Q: The target is the RNA-binding protein KhpA from Candidatus Schekmanbacteria, or possibly one domain of it.

Its sequence is: MKELIQIIVQKLVDKPEEVNISITESESTAIIEISVAKDELGLVIGKKGRIINSIRNIMNAVGRKNRKKVIVGIKE

The starting minibinder is: SRRLKRLKKRKEIIRDTALAVIKRIEDKIEELEEEEEKTEEIKELIEYLKEVKKEVKKFLKNAEDFFDDEIEKEEKKEKKKKKKNS

Predicted structure:
């Protein structure tokens, strides 16, 4: 789970060393927080949020194997 | 321009990354489909992998569209600069 979202976000930005992925898990839920350089938030969000929503959809598909709801957020 | 180069490089990198992820998923699906006996667990894994592949393909399209927009904007700036200098 973490490896996939980390590589996706790292490849979207020009400062991959500033990417931080935090995952908090329970039995039914995984909460993923994405941190990137402030000037690169737009690269992760995309126009009208289309990129971050695509990331959310990928991670929810991955979470379904273990019947987990995945919540993806961006930490400022 | 440097910005145009970086945008094109970033688009290529994310495309190659997404295609590599898709390839890994396709290889795993093919491996599972070659099992002599497909249990319900194996059938469920194949459907799961197909769903993940579908979402990665959607991400790739959305990312390519985003970078194409940014590249187009930067190319317009280059054309205006070139026209002004001619």
């Amino acid at each position: 789970m973490k490896e996939l979202i980390q590589i996706i976000v790292q490849k979207l930005v020009d400062k991959p060393e500033e990417v931080n992925i935090s995952i908090t898990e329970s039995e039914s839920t995984a909460i993923i927080e994405i941190s990137v350089a402030k000037d690169e938030l737009g690269l992760v969000i995309g126009k009208k949020g289309r990129i971050i929503n695509s990331i959310r959809n990928i991670m929810n598909a991955v979470g379904r194997k273990n019947r987990k709801k995945v919540i993806v957020g961006i930490k400022e | 321009s440097r910005r145009l180069k970086r945008l094109k490089k970033r688009k290529e990198i994310i495309r190659d990354t997404a295609l590599a992820v898709i390839k890994r998923i396709e290889d795993k699906i093919e491996e599972l489909e070659e099992e002599e006996e497909k249990t319900e667990e194996i059938k469920e894994l194949i459907e799961y992998l197909k769903e993940v592949k579908k979402e990665v393909k959607k991400f790739l399209k959305n990312a390519e569209d985003f970078f194409d927009d940014e590249i187009e904007k930067e190319e317009k700036k280059e054309k205006k600069k070139k026209k002004k200098n001619s």

How does this design sit on the target?

A: Every structure and outcome here is a computer prediction, not a measurement. Two binder helices form the interface. On the first, R6 and R10 make salt bridges with target D14, while I13, I14, T17 and V21 line the target helix carrying L4, I7, K11 and L12. On the second, F59 nestles among target I8, L12, S54, I55 and I58, and F66 covers target L43, G46 and I51. Binder Y48 rests against target V62 and K65, and binder E51 pairs with target R64.

Q: Suppose R10K/Y48F/F66W were present. Would this become a poorer binder?

A: Yes, it is predicted to be far poorer. Binder K10 hydrogen bonds to the backbone of target K11 and V13 but loses the salt bridge to D14. F48 keeps the tyrosine's neighbours. The bulkier W66 loses target G46, and binder F67 comes away from target L43. Either end of the interface could be responsible.

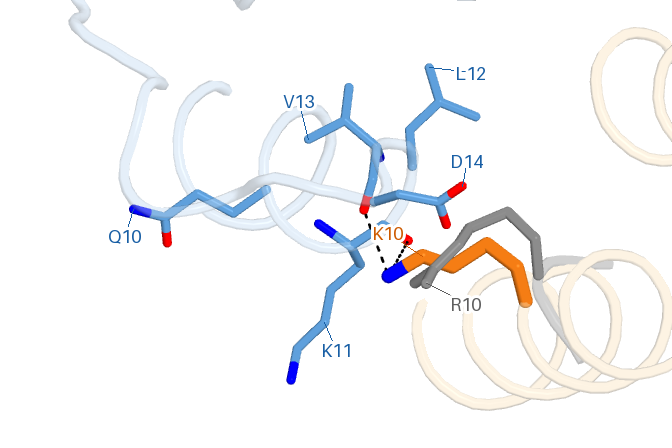
R10K beside target K11, L12, V13 and D14, with the old side chain gray, the new one orange and target residues blue. The close-ups each come from a single predicted structure, whose polar contacts are dashed; some don't hold up in repeat predictions, and the text doesn't count them.

Q: Is the R6M/I14M/E51L variant predicted to strengthen or weaken binding?

A: To weaken it greatly. Uncharged M6 and L51 give up the salt bridges to target D14 and R64, and F67 again leaves target L43. M14 touches target K11 and L12 as isoleucine did. The lost charge pairing may contribute, though no single replacement can be blamed.

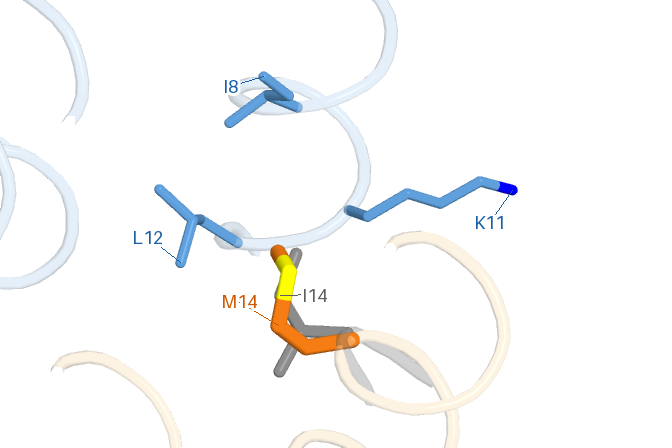
I14M with target I8, K11 and L12.

Q: Does I25L/Y48H/E64L favour binding or disfavour it?

A: It favours predicted binding, and becomes the best design so far, with all three replacements carried forward. H48 meets target V62 and K65 just as tyrosine did, and binder positions 25 and 64 have no lasting target contact before or after. The contacts leave this gain unexplained.

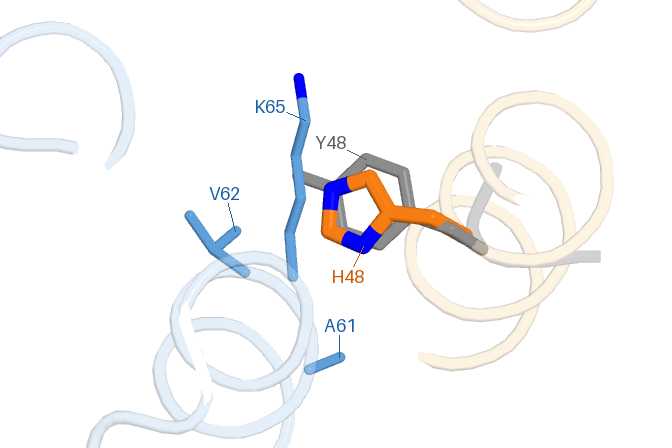
Y48H near target A61, V62 and K65.

Q: What's the likely effect of R10Y/T17L/H48Y on that design?

A: Likely a large loss in binding. The model cannot place this variant reliably, so its new contacts are unknown. Binder R10 was bonding to the backbone of target K11 and V13 and pairing with D14, a combination tyrosine is ill equipped to copy. The larger leucine might also crowd target K11, where T17 sat.

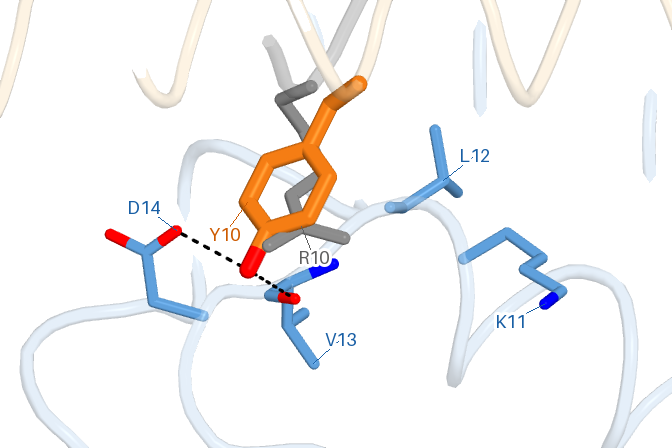
R10Y with target K11, L12, V13 and D14.

Q: Suppose R6Q/E51D/F59M were present. Would binding suffer?

A: Yes, severely in the prediction, and no dependable bound structure emerges. Glutamine lacks R6's charge for target D14, and aspartate has less reach toward target R64. Methionine remains hydrophobic, but may fill the space between target L12, I55 and I58 less well than a flat ring.

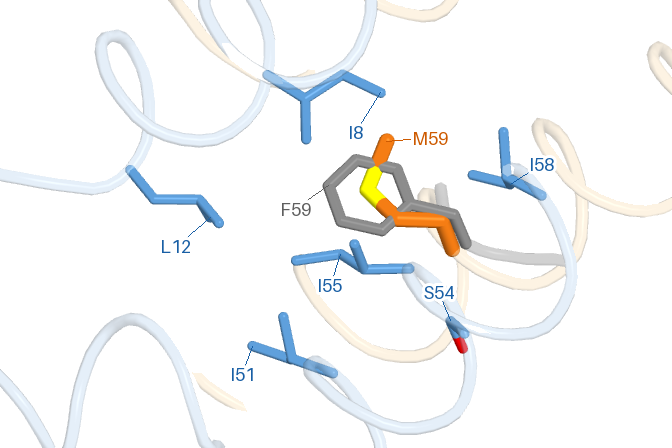
F59M among target I8, L12, I55 and I58.

Q: Would R6Y/F59Y/F66K strengthen or weaken binding?

A: It is predicted to weaken it sharply, leaving the binder's position uncertain. Besides removing R6's salt bridge, it brings a hydroxyl to F59's largely nonpolar site and a charge to where F66 covered target L43 and I51. Burying polar groups without partners is generally costly, which may apply here.

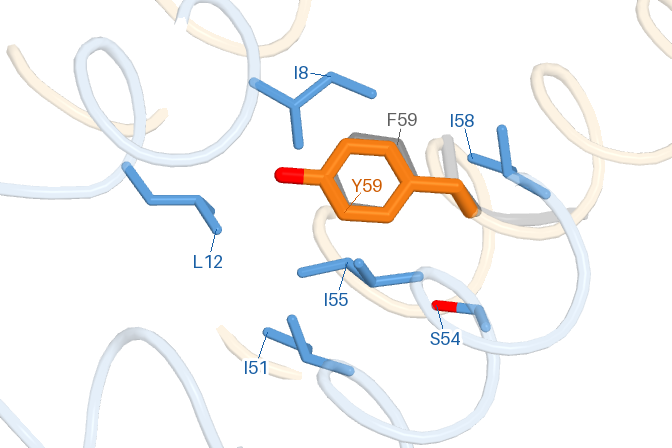
F59Y laid onto the earlier design's pose, with target I8, L12, I55 and I58.

Q: Does E51K/F59Q/F66V favour binding or disfavour it?

A: The model strongly disfavours it and settles on no trustworthy arrangement. Lysine would put a positive charge near target R64. Polar glutamine and small valine replace the two rings that covered the target's hydrophobic surface, plausibly stripping away much of the packing.

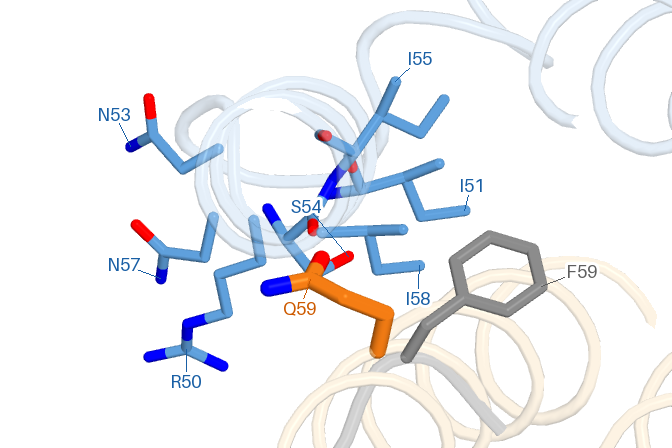
F59Q superimposed on the earlier design's pose, near target I51, S54, I55 and I58.

Q: What's the likely effect of H48L/L64E/N85S?

A: Likely a loss in binding. Binder L48 touches target R64 and K65 but no longer V62, which a ring may reach more easily. Binder positions 64 and 85 stay clear of the target, but L64E undoes part of an earlier improved set, so it could matter too.

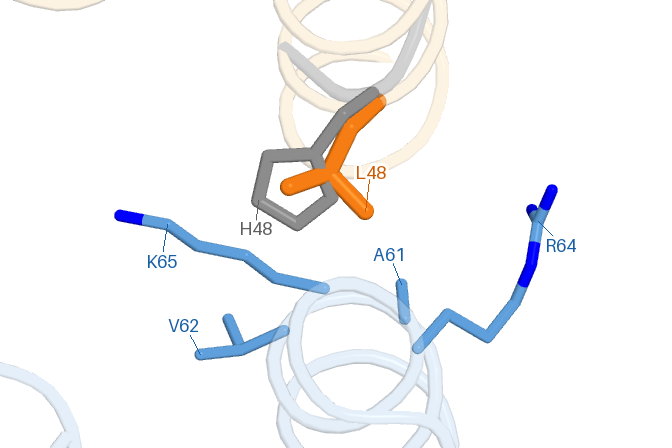
H48L beside target A61, V62, R64 and K65.

Q: Suppose E31A/H48Y/E51N were present. Would this be a poorer binder?

A: No, it is predicted to be a better one, and all three carry forward in the best design so far. The restored Y48 keeps target V62 and K65 and adds a hydrogen bond to V62's backbone, which may help. N51 only grazes target A61 and R64, so the salt bridge there appears dispensable. Binder position 31 lies outside the interface.

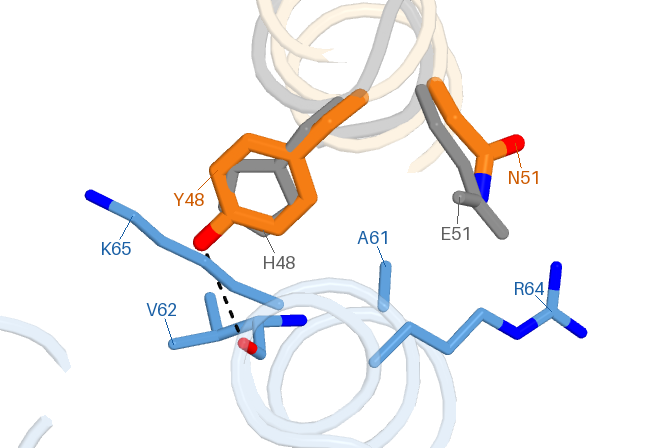
H48Y/E51N with target A61, V62, R64 and K65.

Q: Is R6K/F59R/F66W predicted to strengthen or weaken binding?

A: To weaken it greatly, with no reliable placement. Lysine preserves the charge facing target D14, but arginine brings a charge to F59's site beside target I55 and I58, a probable mismatch. Tryptophan may also be too bulky for F66's spot by target G46.

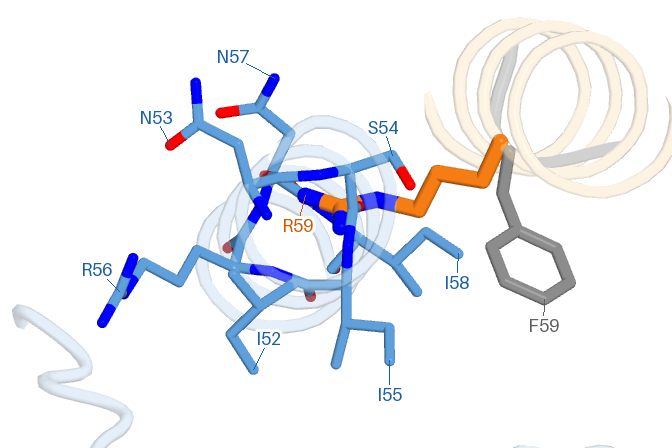
F59R laid onto the earlier design's pose, near target S54, I55 and I58.

Q: Does R10E/I14T/E55D favour binding or disfavour it?

A: It heavily disfavours predicted binding, and how the variant would sit is unclear. Glutamate would face target D14 with a like charge. Threonine offers target K11 and L12 less hydrophobic surface than isoleucine, and aspartate shortens the side chain that lay along target N57 and I58.

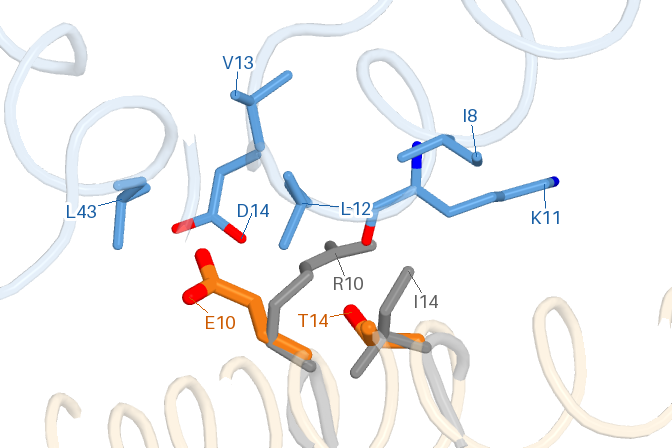
R10E/I14T overlaid on the earlier design's pose, with target K11, L12, V13 and D14.

Q: What's the likely effect of R10K/Y48M/E55K?

A: Likely a large loss. This time binder K10 keeps the salt bridge to target D14 but loses L12 and V13, including the backbone bond. M48 holds only target K65, while K55 keeps target N57 and I58. Binder T17 and F67 also lose target I7 and L43, respectively. Across both lysine variants, position 10 manages backbone bonds or the salt bridge, whereas arginine can make both.

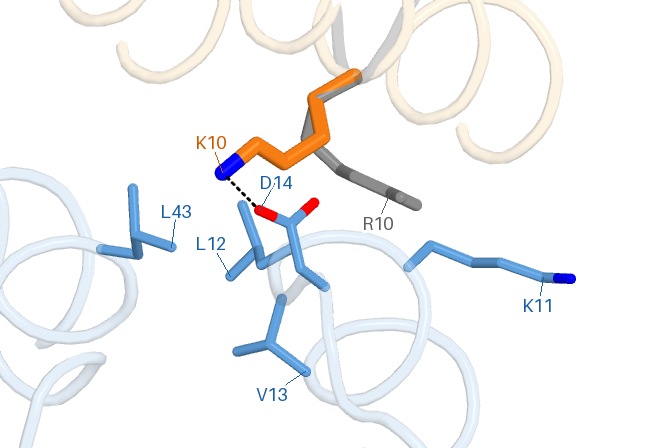
R10K near target K11, L12, V13 and D14.

Q: Suppose R10F/F59Q/F66M were present. Would the design bind less well?

A: Yes, much less well by prediction, and the model is unsure where it sits. Phenylalanine's ring cannot supply R10's bonds to target V13 and D14. The rings that covered target I58 and L43 go too, so several apparent anchors vanish together.

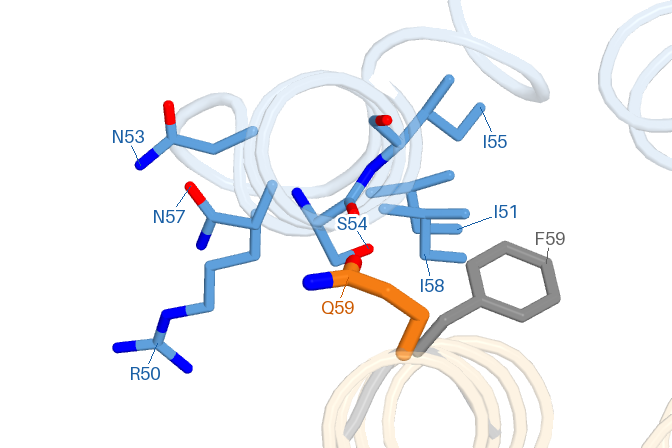
F59Q set onto the earlier design's pose, beside target I51, S54, I55 and I58.

Q: Is E12V/V21I/K38Q expected to strengthen or weaken binding?

A: It is expected to strengthen it, and all three stay in the best design so far. Binder I21 touches target L4 as valine did, and its extra carbon may fit that hydrophobic neighbour more snugly. Binder positions 12 and 38 make no stable contact, and T17 loses target I7, so the contacts offer only a tentative explanation.

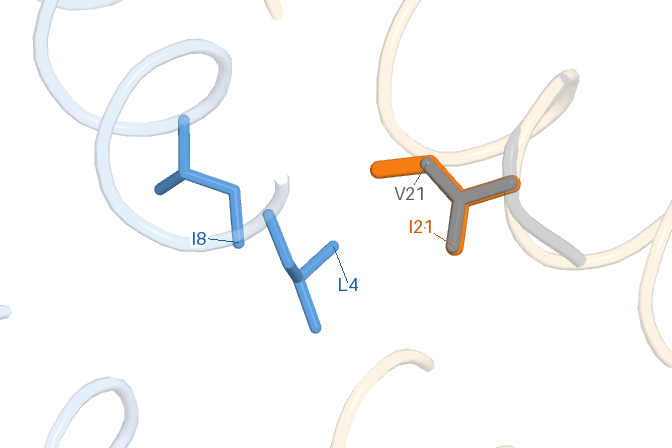
V21I with target L4 and I8.

Q: Does I14E/T17Y/Y48Q favour binding or disfavour it?

A: It is strongly disfavoured in the prediction, with no credible bound arrangement. Glutamate puts a charge where I14 met target L12, tyrosine may be too large for T17's place against target K11, and glutamine removes the ring beside target V62.

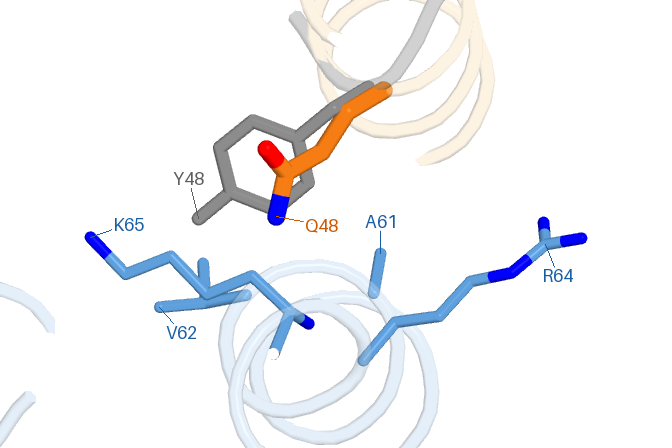
Y48Q near target A61, V62, R64 and K65.

Q: What's the likely effect of I13Y/L45Q/Y48E?

A: Likely a large loss in binding. Binder Y13 only brushes target K11, and R10 loses its bond to that residue's backbone. Q45 gives up a faint contact with target K65. E48 keeps target K65 but loses both the packing and the hydrogen bond at V62. Binder N62 gains a hydrogen bond to target S54, apparently too little to compensate.

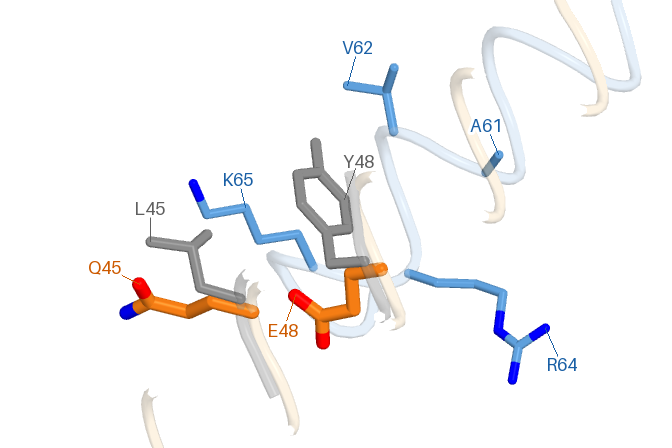
Y48E/L45Q with target A61, V62, R64 and K65.

Q: Suppose R10Y/Y48N/V52M were present. Would this become a poorer binder?

A: Yes, far poorer in the model, which cannot position it with confidence. Tyrosine removes the arginine's network around target D14, asparagine is probably too short to stand in for Y48, and methionine may crowd target A61 and V62, where the compact V52 fitted.

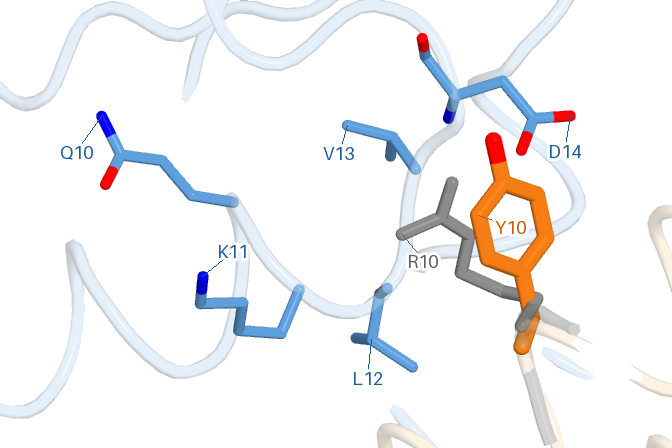
R10Y laid onto the earlier design's pose, with target K11, L12, V13 and D14.

Q: Which design is best overall?

A: The one carrying E12V/V21I/I25L/E31A/K38Q/E51N/E64L, with position 48 back at tyrosine. It is predicted to bind far better than the starting design, and its interface is modelled with confidence.

Its sequence is: SRRLKRLKKRKVIIRDTALAIIKRLEDKIEALEEEEEQTEEIKELIEYLKNVKKEVKKFLKNALDFFDDEIEKEEKKEKKKKKKNS

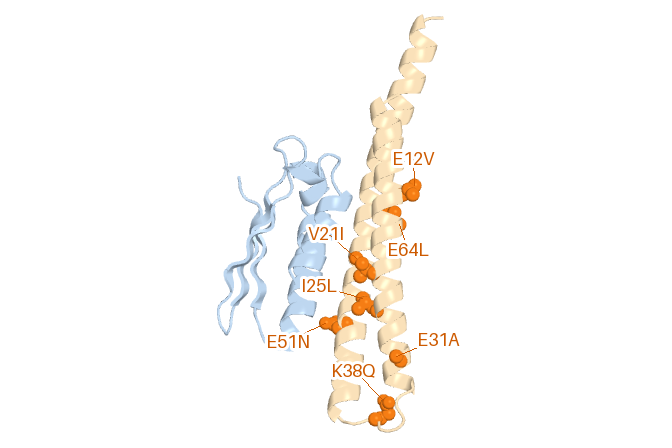
The final complex, with the target pale blue, the binder pale orange and side chains that differ from the start as orange spheres.

Q: What does this target want from a binder?

A: The predictions favour phenylalanines at binder positions 59 and 66, the first against target I8, L12, I55 and I58, the second over target L43, G46 and I51, supported by F67. They favour arginines at 6 and 10 facing target D14, with R10 also bonding to the nearby backbone. Every round that altered one of these four positions fared far worse, although replacements always came in groups, so their individual importance is an inference.

At binder position 48, tyrosine or histidine reaching target V62 and K65 appears suitable. The favoured design has isoleucines at 13, 14 and 21 and a small threonine at 17 along the target's first helix, with compact valines at 52 and 56 against target A61, V62 and I58, and E55 beside target N57. A salt bridge to target R64 looks optional. Each improved round also included replacements outside the interface, whose role the contacts do not reveal.

The predictions argue against polar or charged groups on the hydrophobic patches, an acidic side chain facing target D14, and side chains at binder position 48 that let go of target V62.